The target was an MmcQ/YjbR family DNA-binding protein from Corynebacterium, possibly a single domain of it.

Target sequence: MMDGSGIYAVARQRAGEMLGSQAQRPFGPDWEVFKVCGKVFLLLTAVTGQEQMIVKADPEDGQALRQQYPFIVPGYHMNKKHWVSVYPHGELQQQLIEELVTDSYRLVVEKLPRAQRPIYPEVLR

Its site was largely helical, with acidic patches at Glu60/Asp61 and Glu98/Glu99/Asp103. Ala64, Leu65, Leu96 and loop residue Tyr69 offered nonpolar surface, while Arg14 and Arg106 supplied positive charge. The binder was a nanobody, numbered sequentially, that approached through CDR2 and CDR3.

Starting design: QVQLQESGGGLVQAGGSLRLSCAASEHVFNSSAMGWFRQAPGKEREFVAAIRRFLNRAYYADSVKGRFTISRDNAKRTQYLQMSSLKPEDTAVYYCAAQERLEFSFRAEDYDYWGQGTQVTVSS

Computed backbone of the complex, before any changes:
Amino acid sequence: MMDGSGIYAVARQRAGEMLGSQAQRPFGPDWEVFKVCGKVFLLLTAVTGQEQMIVKADPEDGQALRQQYPFIVPGYHMNKKHWVSVYPHGELQQQLIEELVTDSYRLVVEKLPRAQRPIYPEVLR
Amino acid sequence: QVQLQESGGGLVQAGGSLRLSCAASEHVFNSSAMGWFRQAPGKEREFVAAIRRFLNRAYYADSVKGRFTISRDNAKRTQYLQMSSLKPEDTAVYYCAAQERLEFSFRAEDYDYWGQGTQVTVSS
């Protein structure tokens, strides 16, 4: 069961664990934005009337998610092909939030020039 | 203790079908991703298919798209790989595998749990 404060708590924690992640409020107090190397991978806001997180998703994954879950819709104020908005809902699990934040971070990082990508200090696993 | 156990392998003629099963312990079945890899003699293990359970989405290697279907039976804690239109180049040991980490991967070295494998042989 995930309410709006739960989405924010889980998303912030996961985003904060990502190497090189920085939280900013470049658009004032109503938007919390997480960036890696200057590129946004997570936005948190309630300007539409309810809390939401906005993440980048592979277009095919995003399309499937939007068809599968009524609480996942095209990204608010973002490119709708590449971004989704996730709203609070009883079926929204913590692990889905964590995977979506992780996927968004990875999608953003893989588009960076190889020399600019964050270097993980430990072997993956 | 056995955490993943494959079954259903065997000999089949080209163009035939075969269904592999993977029974899993509760802990492993609840991993973020479960899937199949295969290894032909003298080659490295290669990704075949996986399901990411929280995204509820299946992924397939290009070589098997349209011919193989991965699915899950939650009541039996079993994952299936339905293989159709089999070709001799599908001959391999097929391994069931699971990944606990949140960062989904197609790489065998990122999977934490493995079965012992089941042989699939496709004759011409």

All structures and binding outcomes here were predicted by computation, not measured. Each candidate was built from and compared with the reference, the best design so far, initially the starting design.

## Candidate 1: F54S

The CDR2 residue Phe54 lay against the target's Gln93, Gln95 and Leu96, with a backbone hydrogen bond to Tyr69. With serine there, the modelled interaction got weaker. Ser54 kept the backbone bond and Leu96 contact and hydrogen-bonded to Gln95, but lost Gln93. A small hydroxyl probably could not replace the surface buried by the ring.

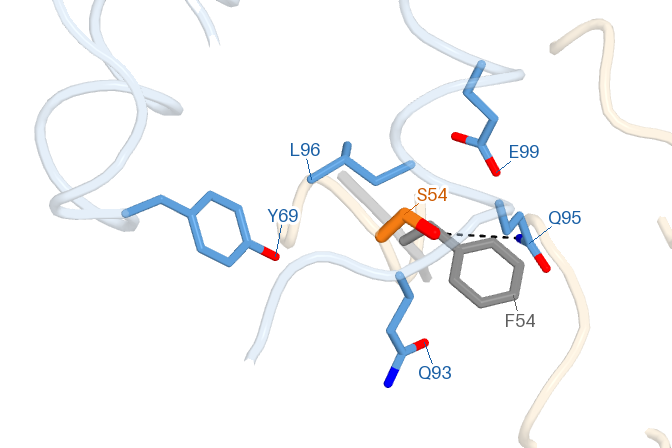
F54S near target Tyr69, Gln95 and Leu96, with the old side chain gray, the new one orange and target residues blue. Each close-up shows one of several predicted models, with close polar atoms joined by dashes; the description keeps to bonds found in a majority of the models.

## Candidate 2: Y59P and R101Y

Tyr59 in CDR2 hydrogen-bonded to the target's Asp61, and Arg101 in CDR3 touched its Arg125. The candidate ranked worse. Neither replacement held a steady contact. Binder Arg53 gained a hydrogen bond to target Gln95, but binder Arg57 and Glu103 fitted less closely against target Asp61 and Thr102, respectively. Proline may have strained the backbone, though neither substitution was tested alone.

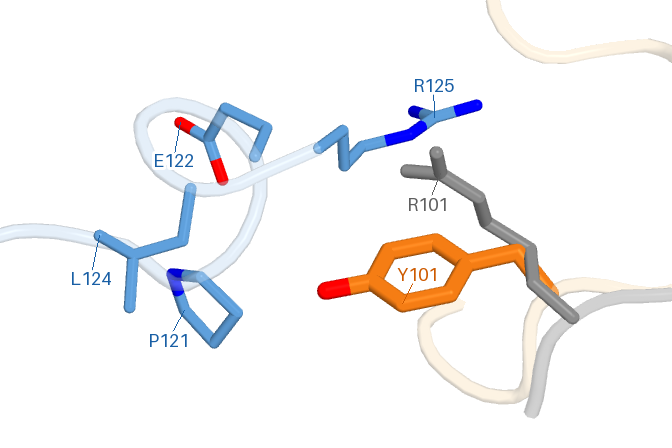
R101Y near target Leu124 and Arg125.

## Candidate 3: F54N and R57V

These substitutions removed the ring beside the target's Leu96 and the CDR2 arginine that formed salt bridges with its Glu60 and Asp61. The ranking stayed about the same, and the reference was retained. The nanobody adopted a different pose: Asn54 touched target Glu99 and hydrogen-bonded to Asp103, while Val57 met Ala64 and Leu65. These new contacts may have offset the losses.

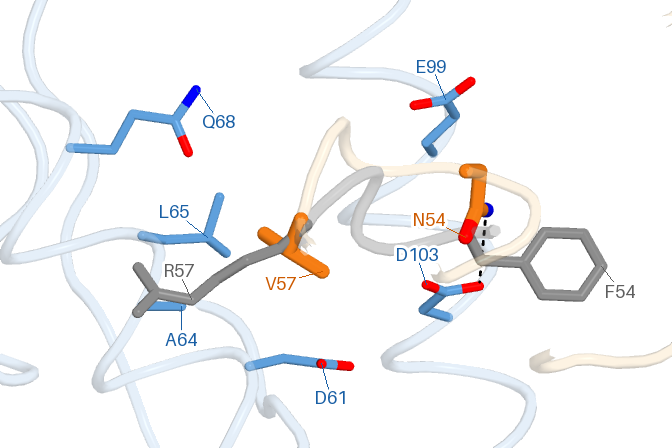
F54N and R57V near target Ala64, Leu65, Glu99 and Asp103, with the old binder laid onto the new pose.

## Candidate 4: R57F and R101P

Phenylalanine replaced Arg57, partner of the target's Glu60 and Asp61, and proline replaced Arg101, which touched its Arg125. The modelled interaction became far weaker. No reliable pose emerged, so new contacts could not be read. Lost charge pairing or a stiffened CDR3 could have been responsible.

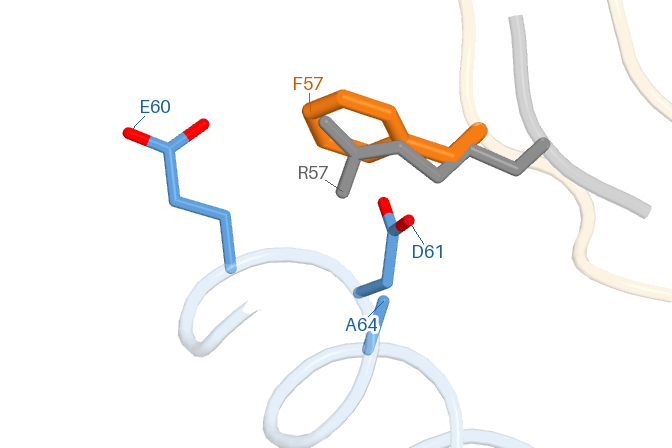
R57F near target Glu60, Asp61 and Ala64.

## Candidate 5: R57Y and E109D

Tyrosine took Arg57's place at the target's Glu60/Asp61 patch, while Glu109, a CDR3 residue without steady contact, was shortened to aspartate. This pair ranked worse. Tyr57 hydrogen-bonded to target Glu60 and touched Ala64, and Asp109 stayed free. Binder Arg53 also reached target Gln95, and binder Leu55 reached Ala64. In this arrangement, neutral contacts apparently did not make up for the salt bridges.

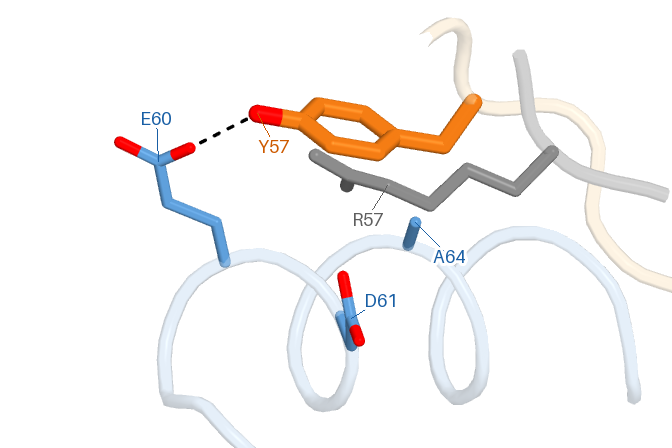
R57Y near target Glu60, Asp61 and Ala64.

## Candidate 6: E109D

The substitution at the binder's noncontacting Glu109 was now made alone. The modelled interaction was essentially unchanged, and the reference stood. Asp109 kept the charge and still had no steady partner, which pointed to R57Y as the likely cause of the preceding loss.

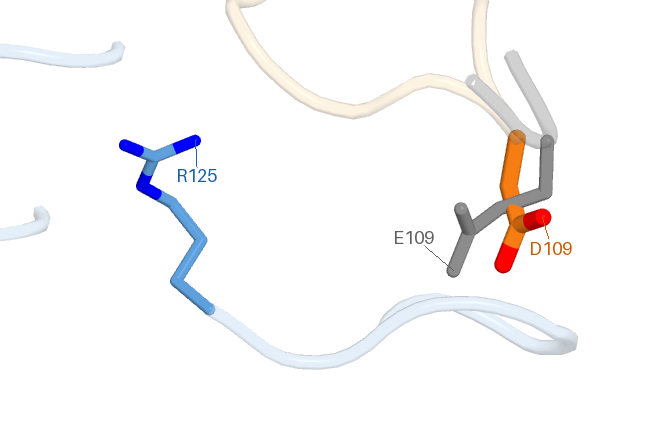
E109D with target Arg125.

## Candidate 7: R57E and D112S

R57E reversed the charge facing the target's Glu60 and Asp61, and D112S altered a CDR3 residue with no stable contact. The candidate ranked far worse and could not be placed with confidence. Repulsion between carboxylates was a plausible cause, although D112S may have contributed.

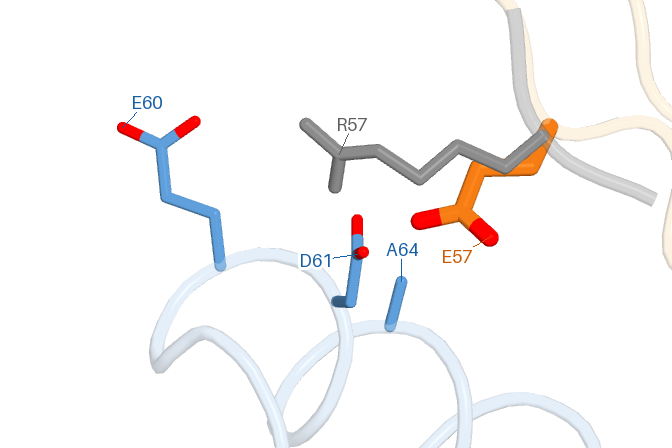
R57E near target Glu60 and Asp61, with the variant laid onto the earlier design's pose.

## Candidate 8: S105G and F106L

Neither Ser105 nor Phe106 in CDR3 touched the target consistently. The modelled interaction got stronger, and this candidate became the reference. Gly105 and Leu106 made no steady contacts either. In CDR2, Leu55 gained contact with target Ala64, while Arg57 lay less snugly against Asp61 but kept the salt bridge. The contacts did not clearly explain the gain; CDR3 may have settled more favorably.

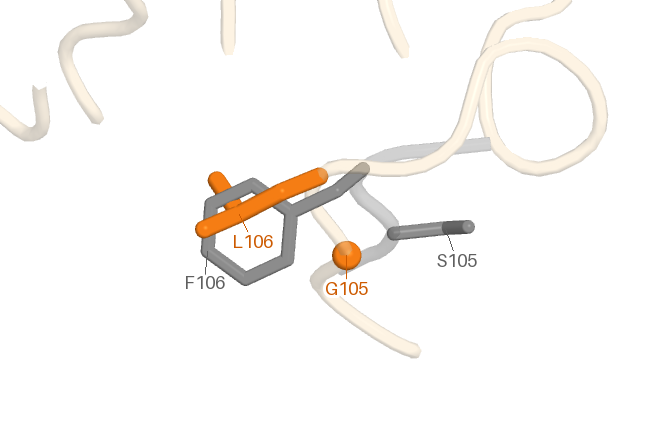
S105G and F106L, with no target residue close enough to draw.

## Candidate 9: R57L and F104Q

In the new reference, Arg57 formed salt bridges with the target's Asp58, Glu60 and Asp61, and Phe104 in CDR3 made a backbone hydrogen bond to its Arg106. Substituting both left a far weaker modelled interaction, with no trustworthy pose. Leucine could not pair with the acids, and glutamine may have changed how CDR3 presented its backbone.

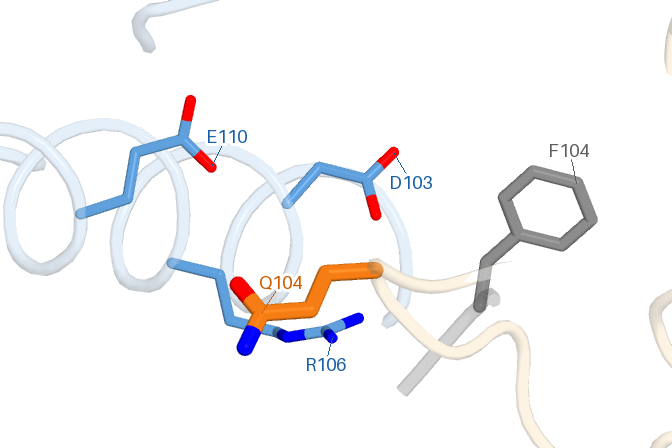
F104Q near target Asp103 and Arg106, with the variant laid onto the earlier design's pose.

## Candidate 10: L55I

Leu55 in CDR2 rested against the target's Asp61, Ala64 and Leu65. Its isomer ranked better and was carried forward. Ile55 retained only the Leu65 contact, while binder Arg52 gained a salt bridge with target Asp61. Branching nearer the backbone may have adjusted the loop's fit while preserving a nonpolar partner for Leu65.

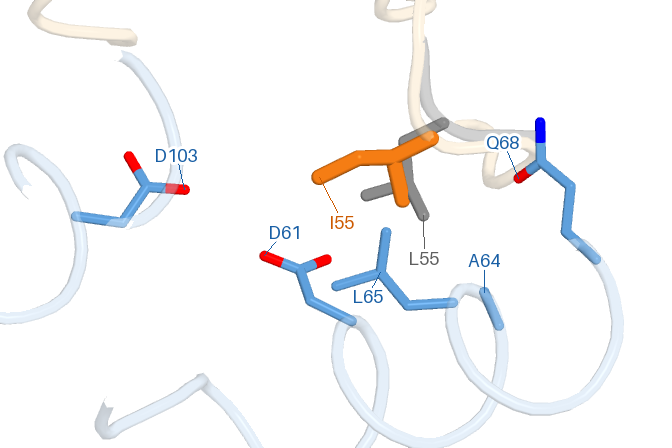
L55I near target Asp61, Ala64 and Leu65.

## Candidate 11: Y59V and D110Y

Tyr59 hydrogen-bonded to the target's Asp61, whereas Asp110 in CDR3 had no lasting contact. Together the substitutions strengthened the modelled interaction, giving a new reference. Val59 had no steady partner, and Tyr110 only grazed target Arg106. These contacts did not account for the gain, but showed that the Tyr59 hydrogen bond was dispensable here.

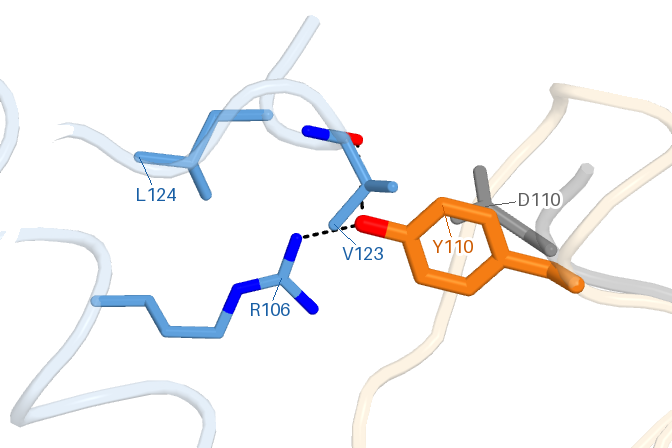
D110Y near target Arg106, Val123 and Leu124.

## Candidate 12: F54L and E103R

Phe54 covered the target's Gln93, Gln95 and Leu96, with backbone bonds to Gln68 and Tyr69. Glu103 in CDR3 formed a salt bridge with target Arg14 and lay against Thr102 and Arg106. The result ranked far worse.

The pose shifted: Leu54 lost target Gln68 and Gln93, Arg103 touched Arg125 instead, and binder Leu102 left Arg14 and Glu98. New polar links from binder Ser32 to target Gln95 and Glu99, and from binder Arg101 to Glu98, did not compensate. Positive charge beside the target's arginines was probably unfavorable, though the missing ring may also have mattered.

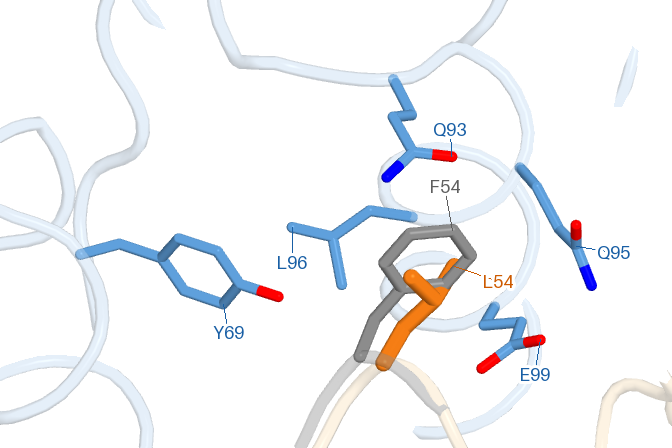
F54L near target Tyr69, Gln93, Gln95 and Leu96.

## Candidate 13: R57G and F104A

Both Arg57, at the target's acidic patch, and Phe104, whose backbone bonded to its Arg106, were cut down. The modelled interaction weakened greatly. In a shifted pose, Gly57 scarcely reached target Asp61, and Ala104 met target Tyr105. Binder Asn30 and Ser32 bonded to target Gln95, but Phe54 lost its backbone bonds, and Arg52 left target Glu99 and sat near the like-charged Arg106. Removing these large side chains seemed to unseat neighboring contacts.

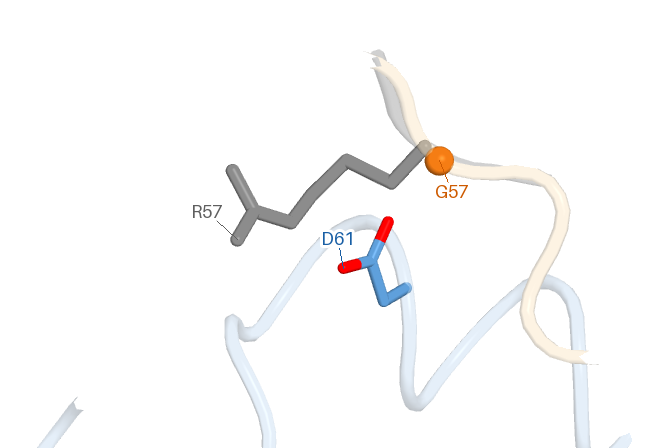
R57G near target Asp61, with the old binder laid onto the new pose.

## Candidate 14: I55V and R57P

Ile55 now touched the target's Asp61 and Leu65, beside the salt bridges of Arg57. With valine and proline in their places, the candidate ranked far worse, and its pose was uncertain. Proline removed the charge and may have distorted CDR2; valine's share was unknown.

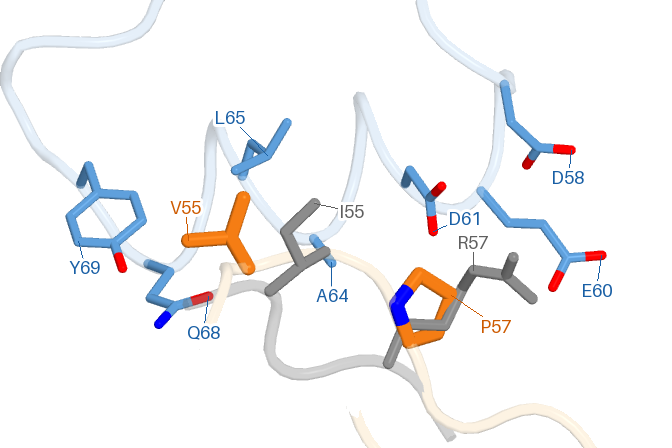
I55V and R57P near target Asp58, Glu60, Asp61 and Leu65, with the variant laid onto the earlier design's pose.

## Candidate 15: L102M and L106P

In CDR3, Leu102 nestled against the target's Arg14 and Glu98, while Leu106 had no steady contact. A far weaker modelled interaction followed. Met102 kept target Glu98, traded Arg14 for Thr102 and made a backbone bond to Arg106. Pro106 stayed free, and binder Glu103 no longer lay against target Arg106. Either substitution could have rearranged the loop.

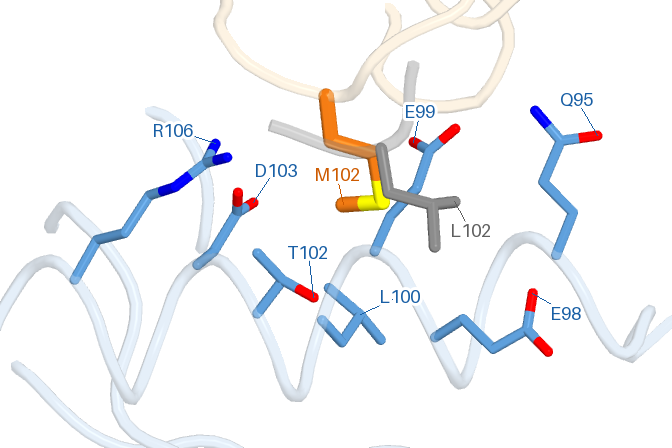
L102M near target Glu98, Thr102 and Arg106.

## What the predictions favored

Candidate 11 was best overall, carrying L55I, Y59V, S105G, F106L and D110Y. It ranked far better than the start and had a confidently predicted interface.

Final design: QVQLQESGGGLVQAGGSLRLSCAASEHVFNSSAMGWFRQAPGKEREFVAAIRRFINRAVYADSVKGRFTISRDNAKRTQYLQMSSLKPEDTAVYYCAAQERLEFGLRAEYYDYWGQGTQVTVSS

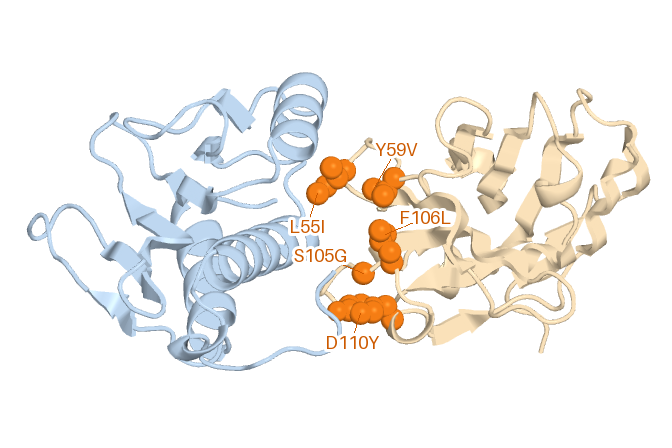
The final complex, with the target pale blue, the binder pale orange and side chains that differ from the start as orange spheres.

In CDR2, the predictions favored arginine at 57 for the target's Asp58/Glu60/Asp61 patch, a phenylalanine ring at 54 over Leu96, and isoleucine at 55 against Leu65. Binder Arg52, never varied, paired with target Glu99 and Asp103, while the backbone at 54 and 56 bonded to the Gln68/Tyr69 region. In CDR3, the favored design kept nonpolar Leu102 against target Arg14 and Glu98, acidic Glu103 by Arg14 and Arg106, and Phe104 with its backbone bond to Arg106.

Although most of the evidence came from paired substitutions, the predictions argued against shrinking Phe54 or Phe104, reversing the charge at 57 or 103, and introducing proline in or beside these loops. Losing Arg57 was tolerated only with F54N, in a different pose. The modelled gains came from keeping these anchors and adjusting the residues around them.